A nanobody against ribosomal protein L19

This site on 50S ribosomal protein L19, from the Parcubacteria group, poses a problem of mixed chemistry. A strand bearing lysine, glutamate and aliphatic side chains lies beside loops in which prolines and isoleucines sit among polar residues. A binder has to cover the nonpolar surfaces while compensating any polar group it takes out of water. The structures here are computed models, and every statement about binding is a prediction drawn from them, not a measurement.

The target sequence is: MSAVKTDTKEQIGMPDVKPGMVVRVVQAFVDDKGKEINKAFRGIVIARKHGNEIGATFTVRGEASGQIIEKIFPIHSPMVKKIEVIGESKTRRSKLYFIRELSPNKIRKKLKTKYTAKK

The starting nanobody, 122 residues long, is: QVQLQESGGGLVQAGGSLRLSCAASGNLSSIYLMGWYRQAPGKERELVAGIYGNGNTLYADSVKGRFTISRDNAKNTVYLQMNSLKPEDTAVYYCAVLAVIRGRTITLEYYWGQGTQVTVSS

Folding the sequences together gives this model.
């Protein structure tokens, strides 16, 4: 095994999609007329499954049309076009399922998300 | 602003070999993943092989043991050695880069080559 450790460079900790990130995921769809359209979904990553395997997925919890929605995205899907990281929370958990049971105020206090968007 | 240049496709008989290459250039902070997808007529584009920035590789089950991905770190170039080719490997092969773009925000963005045809005759 290589002795190279991840503690040596910021580039080794390059942004991987992991729980605690707030992301905007752009995904392509084919509409009823066969035309490809892009749609964005914004939320917090609550889980990452199967690591870096071909079938790896991440689950994003967000709001759409006034409802709380969780979407599962295969990271290697050609229909996932772009993942923009717009915030990060301070969490040591690999899964954030517990926030499903919390009010928005408790989620905000527990995660203490720092957003990179300003204004 | 990332440009990908693919080469190495063509027509080959079953059991033969081809080597694909893909060079990435342009404005990118770093490469998260570089590799190949393929798309046969009427099928969805699928990941065939990839190599992460840390050197770890991954392969689709259908090509394990036959295809090998490698990287020339100095040139931001990856190679796909395709051995023991089968007619079912016939597809357009697309080089893909999942780039890390650092600006106001950090973005993982997918860039694609134009594709190269691989045809395996029986």
């Amino acid at each position: 095994m290589s002795a190279v450790k991840t503690d040596t460079k910021e580039q080794i900790g390059m942004p991987d999609v992991k729980p605690g990130m707030v992301v905007r995921v752009v995904q392509a769809f084919v509409d009823d007329k066969g035309k490809e359209i892009n749609k964005a979904f914004r939320g917090i990553v609550i889980a990452r499954k199967h690591g870096n395997e071909i079938g790896a997925t991440f689950t994003v919890r967000g709001e759409a049309s006034g409802q709380i929605i969780e979407k599962i995205f295969p990271i290697h899907s050609p229909m996932v076009k772009k993942i923009e990281v717009i915030g990060e929370s301070k969490t040591r958990r690999s899964k954030l399922y517990f926030i499903r049971e919390l009010s928005p105020n408790k989620i905000r206090k527990k995660l203490k998300t720092k957003y990179t968007a300003k204004k | 602003q990332v440009q990908l240049q693919e080469s190495g496709g063509g027509l080959v008989q079953a059991g033969g070999s081809l080597r694909l290459s893909c060079a990435a250039s342009g404005n990118l902070s770093s490469i998260y993943l570089m590799g190949w997808y393929r798309q046969a007529p009427g099928k969805e584009r699928e990941l065939v092989a990839g190599i992460y920035g840390n050197g770890n590789t991954l392969y689709a089950d259908s090509v394990k043991g036959r295809f090998t991905i490698s990287r020339d770190n100095a040139k931001n170039t990856v190679y796909l050695q395709m051995n023991s080719l089968k007619p079912e490997d016939t597809a357009v092969y697309y080089c893909a880069v999942l780039a890390v773009i650092r600006g106001r925000t950090i973005t993982l963005e997918y860039y694609w080559g134009q594709g190269t045809q691989v045809t395996v005759s029986s």

Numbering is sequential along each chain and follows no antibody scheme. In the starting model, CDR3 runs along the target strand, with binder Ile106, Leu108 and Tyr110 making main-chain hydrogen bonds to target Val85, Ile83 and Lys81. Tyr32 in CDR1 and Tyr52 in CDR2 both reach target Asn52, while the framework covers target Ile54, His76 and Pro78. Each step alters the best design so far, called the reference, and is judged against it.

Step 1 is Y110W in CDR3. The tyrosine lies against target Val80 and Lys81 and hydrogen-bonds to the backbone of target Ile75. With Y110W, the binder is predicted to hold the target more firmly. The tryptophan keeps both the packing and the main-chain bond at target Lys81, and now bonds to the target backbone at Val80 instead of Ile75, while binder Tyr32 loses its bond to target Asn52. The larger indole probably fits this junction of loop and strand better. This variant becomes the reference.

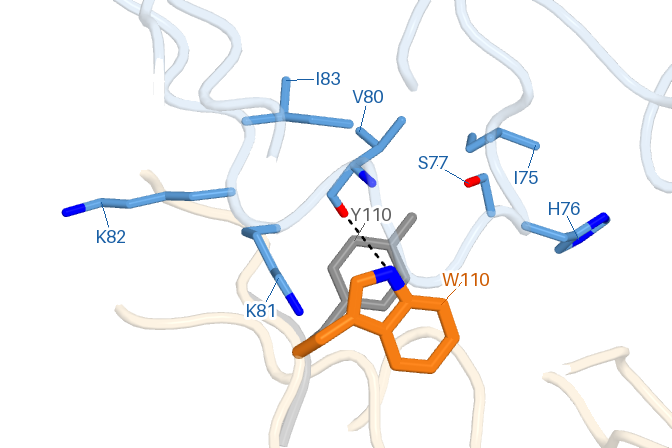
Y110W is shown with the old side chain in gray, the new one in orange, and target residues including Ile75, Val80 and Lys81 in blue. Each close-up shows one of several predicted models, with close polar atoms joined by dashes; only those that persist from model to model count as bonds in the text.

Step 2 makes T107Q, at a CDR3 threonine resting on target Lys82. Predicted affinity decreases relative to the reference. The glutamine lies against target Glu84 instead, and binder Asn54 and Arg102 lose their contacts with target Gln11 and Gly13. A β-branched threonine may be better at keeping this stretch extended.

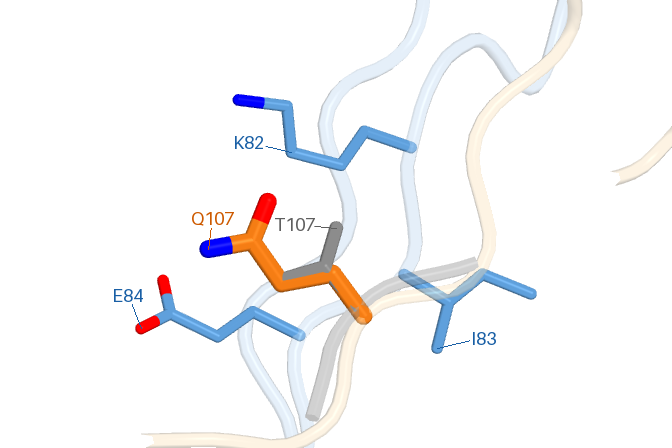
T107Q is shown beside target Lys82, Ile83 and Glu84.

Step 3 combines L33M/L58Y/T107E, one substitution in each CDR. Leu33 grazes target His76, Leu58 sits on target Ile54, and Thr107 meets target Lys82. Set against the reference, the variant is far inferior in computed binding. It has no reliable placement on the target, so there are no new contacts to identify the cause.

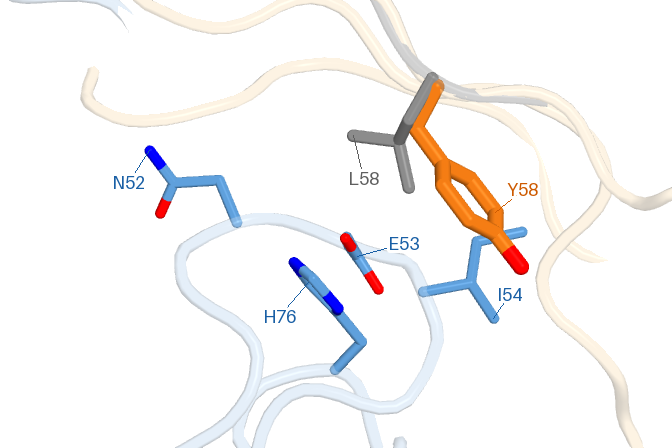
L58Y, laid onto the earlier design's pose, is shown with target Asn52, Glu53, Ile54 and His76.

Step 4 is N56L/T105S/I106D. Asn56 in CDR2 has no stable partner. In CDR3, Thr105 bonds to target Glu84 and touches target Ala117, while Ile106 covers target Pro15 and pairs with target Val85. Here the substitutions sharply lower predicted binding, and the bound geometry becomes uncertain. An aspartate near a nonpolar proline and an acidic glutamate is a plausible liability, though its effect is not isolated.

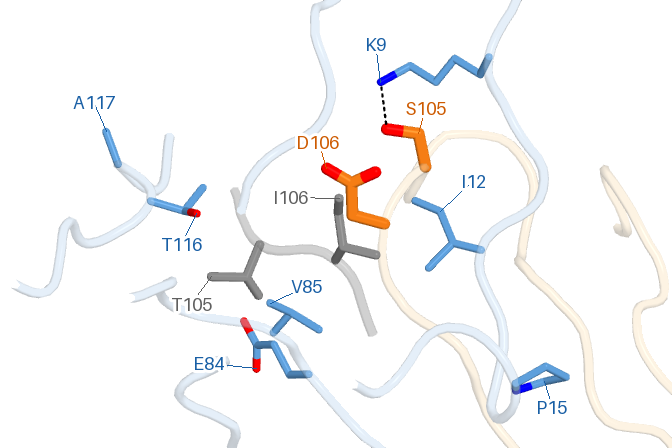
I106D and T105S are shown with target Pro15, Glu84, Val85 and Ala117.

Step 5 puts R102K/L108Q/E109Q into CDR3. Arg102 bonds to the backbone of target Gly13, Leu108 touches target Pro15 and pairs with target Ile83, and Glu109 lies against target Lys82. The set is predicted to leave the nanobody a much poorer binder. No dependable complex emerges. Losing either the leucine's nonpolar surface or the negative charge beside a lysine could contribute.

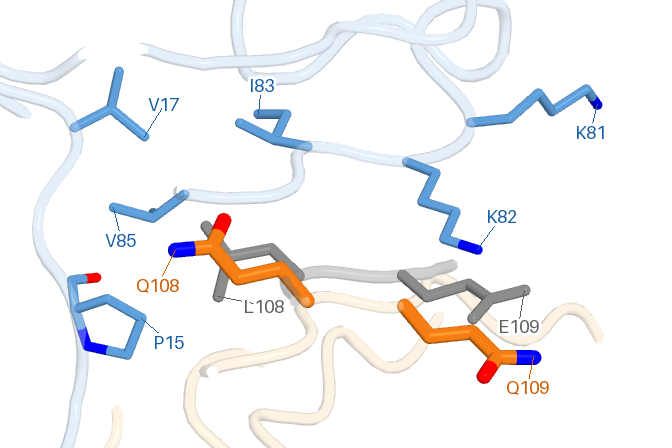
L108Q and E109Q, overlaid on the earlier pose, are shown with target Pro15, Lys82 and Ile83.

Step 6 is I106P, replacing the isoleucine that covers target Pro15 and pairs with target Val85. In the model, this variant binds more loosely. Proline keeps the main-chain bond, presumably through its carbonyl, but no longer reaches Pro15. Binder Thr105 picks up target Ile86, while binder Asn54 and Arg102 let go of target Gln11 and Gly13. The lost nonpolar packing is a likely cost.

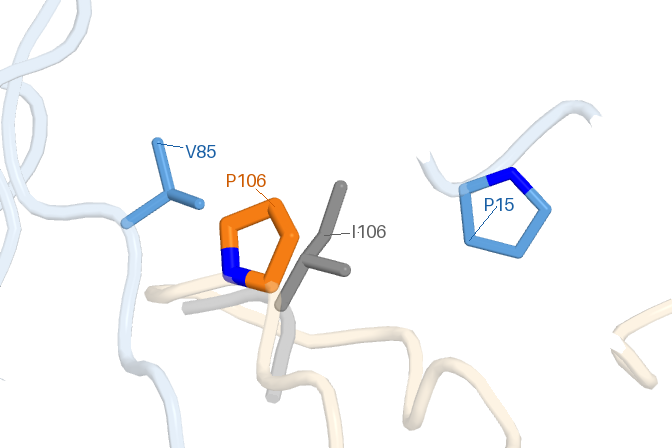
I106P is shown with target Pro15 and Val85.

Step 7 brings together S30T/G55F/I106A. Ser30 in CDR1 brushes target Met14, Gly55 in CDR2 makes no lasting contact, and Ile106 lies on target Pro15. The binder is expected to hold the target much less firmly, and its position cannot be assigned with confidence. Alanine may leave Pro15 uncovered, but replacing a loop glycine with phenylalanine could also distort CDR2.

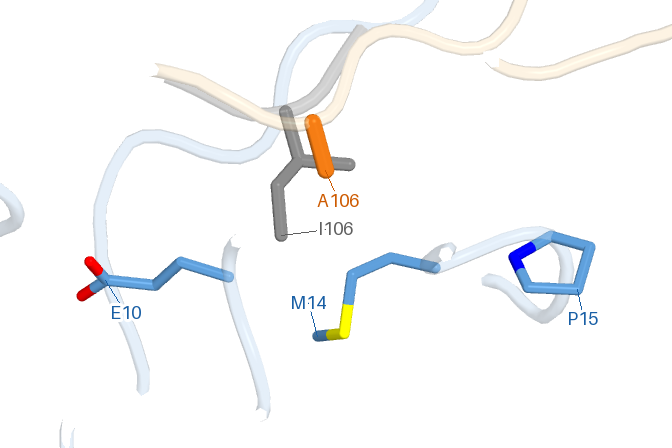
I106A is shown with target Glu10, Met14 and Pro15.

Step 8 is I31L/N56T. Ile31 in CDR1 only skims target Met14, and Asn56 has no regular partner. Computed affinity falls far below that of the reference. Neither new side chain engages the target steadily, and binder Asn54 comes off target Gln11. These small contact changes do not explain so large a loss.

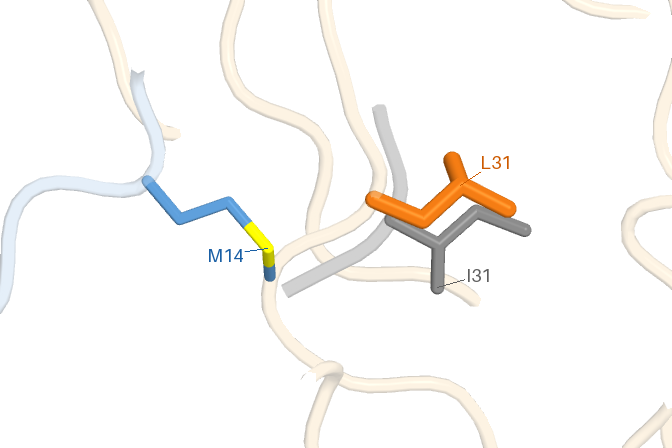
I31L is shown with target Met14.

Step 9 makes G53K, at a CDR2 glycine in marginal contact with target Gln11. Compared with the reference, its modelled binding is inferior. The lysine finds no stable partner and the nanobody shifts. Binder Tyr32 and Tyr52 move onto target Gly13, binder Arg102 loses its bond there, and binder Val100 and Ile106 leave target Pro15. The original seating may depend on glycine's small size or backbone freedom.

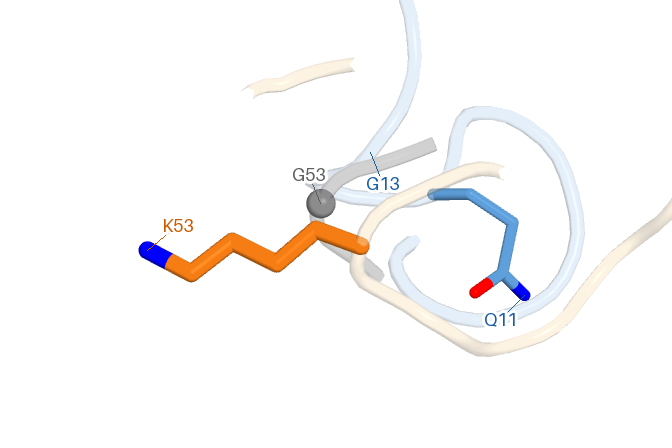
G53K is shown with target Gln11 and Gly13.

Step 10 is Y32F/R102Y. In the reference, Tyr32 rests on target Ile75 and Arg102 bonds to the backbone of target Gly13. Here the pair greatly lowers predicted binding, leaving no trustworthy arrangement to inspect. Both a hydroxyl and a guanidinium group are removed, and either could matter.

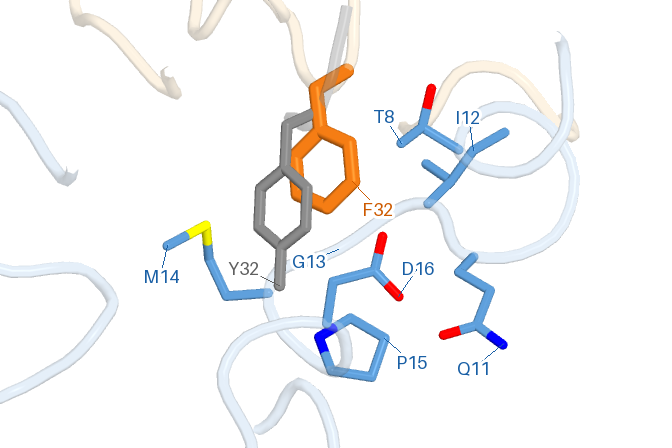
Y32F is shown with target residues including Gly13, Met14, Pro15 and Asp16.

Step 11, Y32A/N56V/R102G, changes the same partners of target Ile75 and Gly13, along with the unengaged binder Asn56. It is predicted to give a far poorer binder, again without a well-defined complex. Removing the aromatic ring and making CDR3 more flexible are both reasonable suspects.

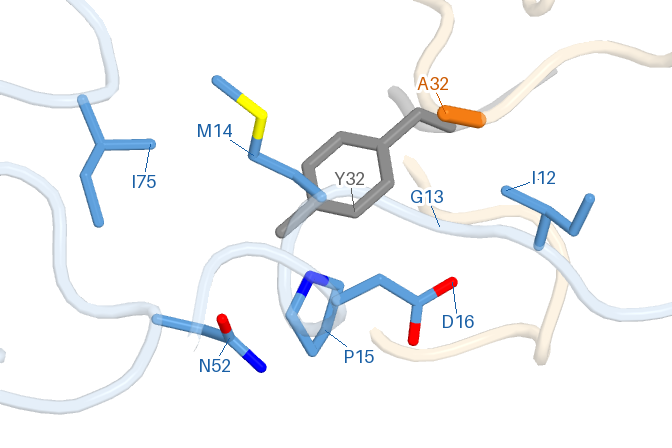
Y32A is shown with target Met14, Pro15, Asp16, Asn52 and Ile75.

Step 12 is I106V/W110Y, which shortens the side chain on target Pro15 and restores tyrosine where tryptophan meets target Val80 and Lys81. The variant is computed to bind more loosely. Valine retains the isoleucine's contacts and tyrosine returns to the backbone of target Ile75, while binder Asn54 and Arg102 lose target Gln11 and Gly13. This agrees with the preference for tryptophan in step 1, though valine may share the cost.

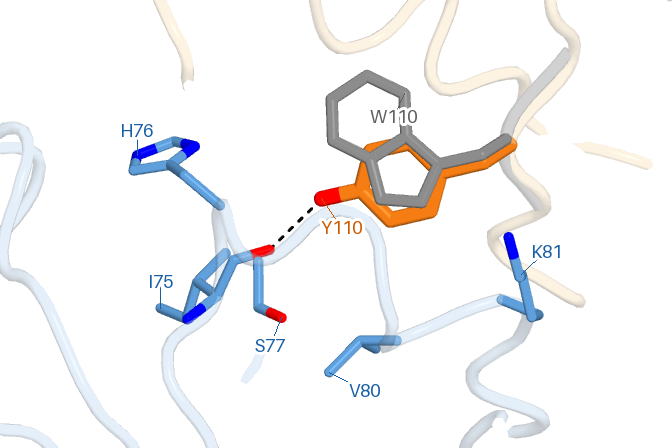
W110Y is shown with target Ile75, His76, Ser77, Val80 and Lys81.

Step 13 makes S30M/I31G/V100Y. Ser30 and Ile31 lightly touch target Met14, and Val100 in CDR3 sits against target Pro15. With these substitutions, the binder is predicted to hold the target far less firmly. Its placement is unresolved, so crowding by the tyrosine or loosening of CDR1 can only be conjectured.

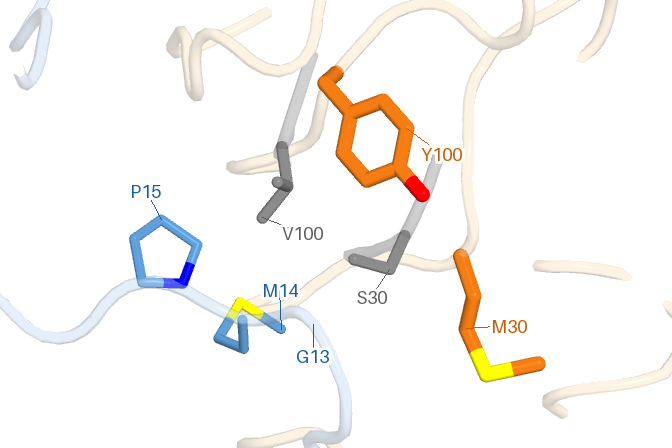
V100Y and S30M, placed on the earlier pose, are shown with target Gly13, Met14 and Pro15.

Step 14 is Y59R/V100L. Tyr59 in CDR2 grazes target Ile54, and Val100 touches target Pro15. Predicted affinity decreases steeply, and no reliable binding mode appears. The space beside Pro15 may suit a compact valine, but neither this step nor the previous one changes it alone. The reference still carries only Y110W.

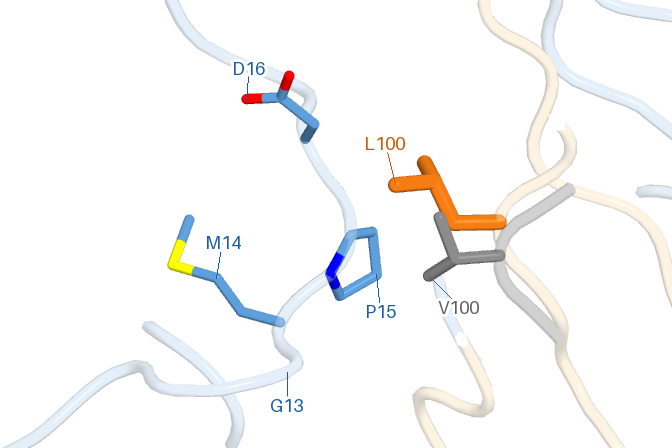
V100L is shown with target Gly13, Met14, Pro15 and Asp16.

Step 15 is Y52K/L98F. Tyr52 lies on target Asn52 and hydrogen-bonds to target His76, while Leu98 in CDR3 has no steady partner. Set against the reference, the variant is superior in predicted binding. Phe98 reaches target Ile83, and Lys52 bonds to the backbone of target Gly51, despite lying near the like charge of target Arg48. Binder Leu33 settles on target His76, binder Asn56 and Leu58 meet target Asn52, and binder Asn54 and Leu58 release target Gln11 and Ile54. The added nonpolar packing and new backbone bond may outweigh the repulsion, but the two substitutions cannot be credited separately. Both are carried forward.

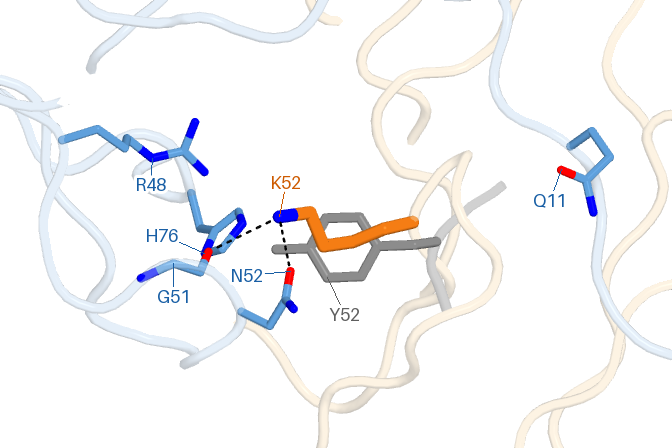
Y52K is shown with target Arg48, Gly51, Asn52 and His76.

Step 16 makes L33M/K52D, replacing the leucine on target His76 and the lysine that bonds to target Gly51 near Arg48. Here the pair markedly lowers modelled binding, and the complex is no longer well defined. Aspartate might seem a natural neighbor for arginine, but it is short and cannot donate a hydrogen bond to a backbone carbonyl. The methionine, also present in step 3, could equally be responsible.

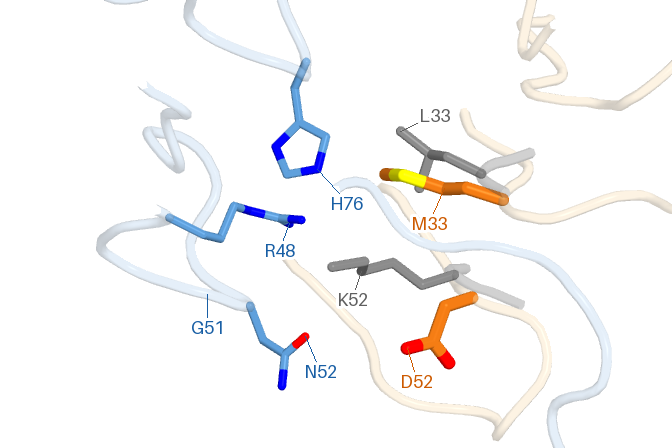
K52D and L33M, superposed on the earlier pose, are shown with target Arg48, Gly51, Asn52 and His76.

Step 17 is Y32V. In the current reference, the tyrosine contacts target Met14 and Ile75 and hydrogen-bonds to target Arg48. The substitution is predicted to leave a much poorer binder. Valine merely brushes target Pro15 and Asp16. Binder Asn56 also loses target Asn52, and binder Trp110 loses a bond to the backbone of target Ser77. This single change suggests that the site uses tyrosine's reach and perhaps its hydroxyl, in keeping with the earlier alanine and phenylalanine variants.

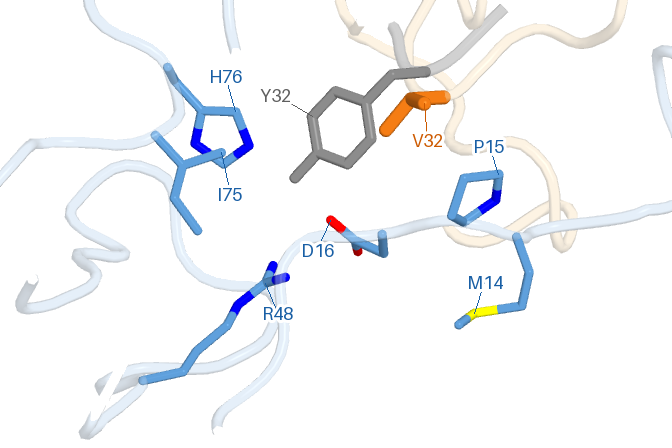
Y32V is shown with target Met14, Pro15, Asp16, Arg48 and Ile75.

Step 18 combines S29D/T57I/I106P. Ser29 in CDR1 and Thr57 in CDR2 have no stable target contacts, and Ile106 now makes only its main-chain bond to target Val85. The variant is predicted to bind more tightly and becomes the reference. Asp29 and Ile57 remain unengaged, and Pro106 keeps the bond. Binder Ser30 and Tyr32 gain packing against target Pro15, and Tyr32 also bonds to target His76. In exchange, binder Leu33 and Asn56 lose packing against target His76 and Asn52, and binder Thr105 loses its bond to target Glu84. Proline was unfavorable in step 6, but may cost less now that the isoleucine has no Pro15 contact to lose. Which substitution produces the gain is unresolved.

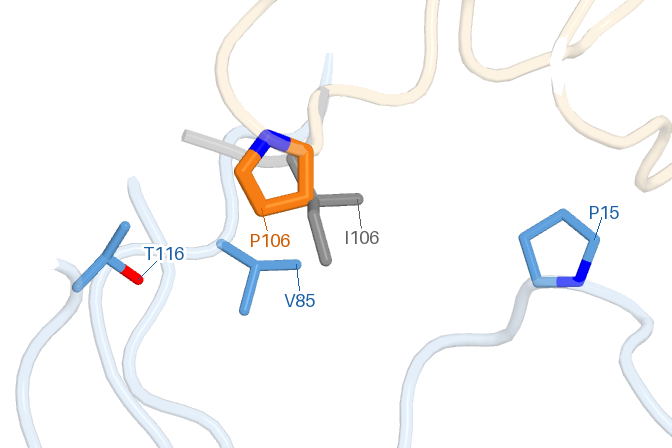
I106P is shown with target Pro15, Val85 and Thr116.

The best design overall carries S29D/Y52K/T57I/L98F/I106P/Y110W. It is predicted to bind far better than the starting nanobody, and its interface is modelled with confidence.

Its sequence is: QVQLQESGGGLVQAGGSLRLSCAASGNLDSIYLMGWYRQAPGKERELVAGIKGNGNILYADSVKGRFTISRDNAKNTVYLQMNSLKPEDTAVYYCAVFAVIRGRTPTLEWYWGQGTQVTVSS

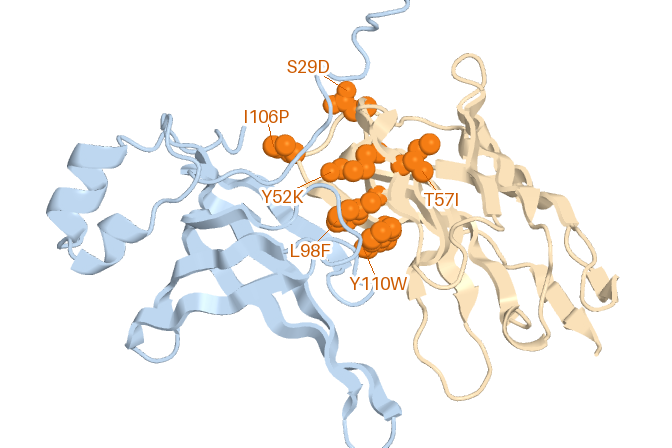
The final complex is shown with the target in pale blue, the binder in pale orange, and side chains that differ from the start as orange spheres.

The predictions favor a binder whose CDR3 pairs with the target strand, with positions 106 and 108 bonding through the main chain to target Val85 and Ile83. Single substitutions support tryptophan over tyrosine at binder position 110, threonine over glutamine at 107, and glycine over lysine at 53. They strongly support tyrosine over valine at 32, where the ring bridges target Met14, Pro15, Ile75 and His76 and the residue hydrogen-bonds to target Arg48. Binder Phe98 against target Ile83 and binder Lys52 at the backbone of target Gly51 are favored as a pair. The best model also keeps nonpolar Val100 and Leu108 on target Pro15, and framework Tyr37, Arg45, Leu47 and Trp112 over target Ile54, His76 and Pro78.

The predictions argue against shrinking binder Tyr32 or uncovering target Pro15, and proline at binder position 106 appears acceptable only in some backgrounds. More tentatively, because these changes came with others, they discourage methionine at binder position 33, extra bulk at 100, a polar side chain at 108, and acidic residues at 52, 106 or 107, even where a positive charge on the target lies nearby.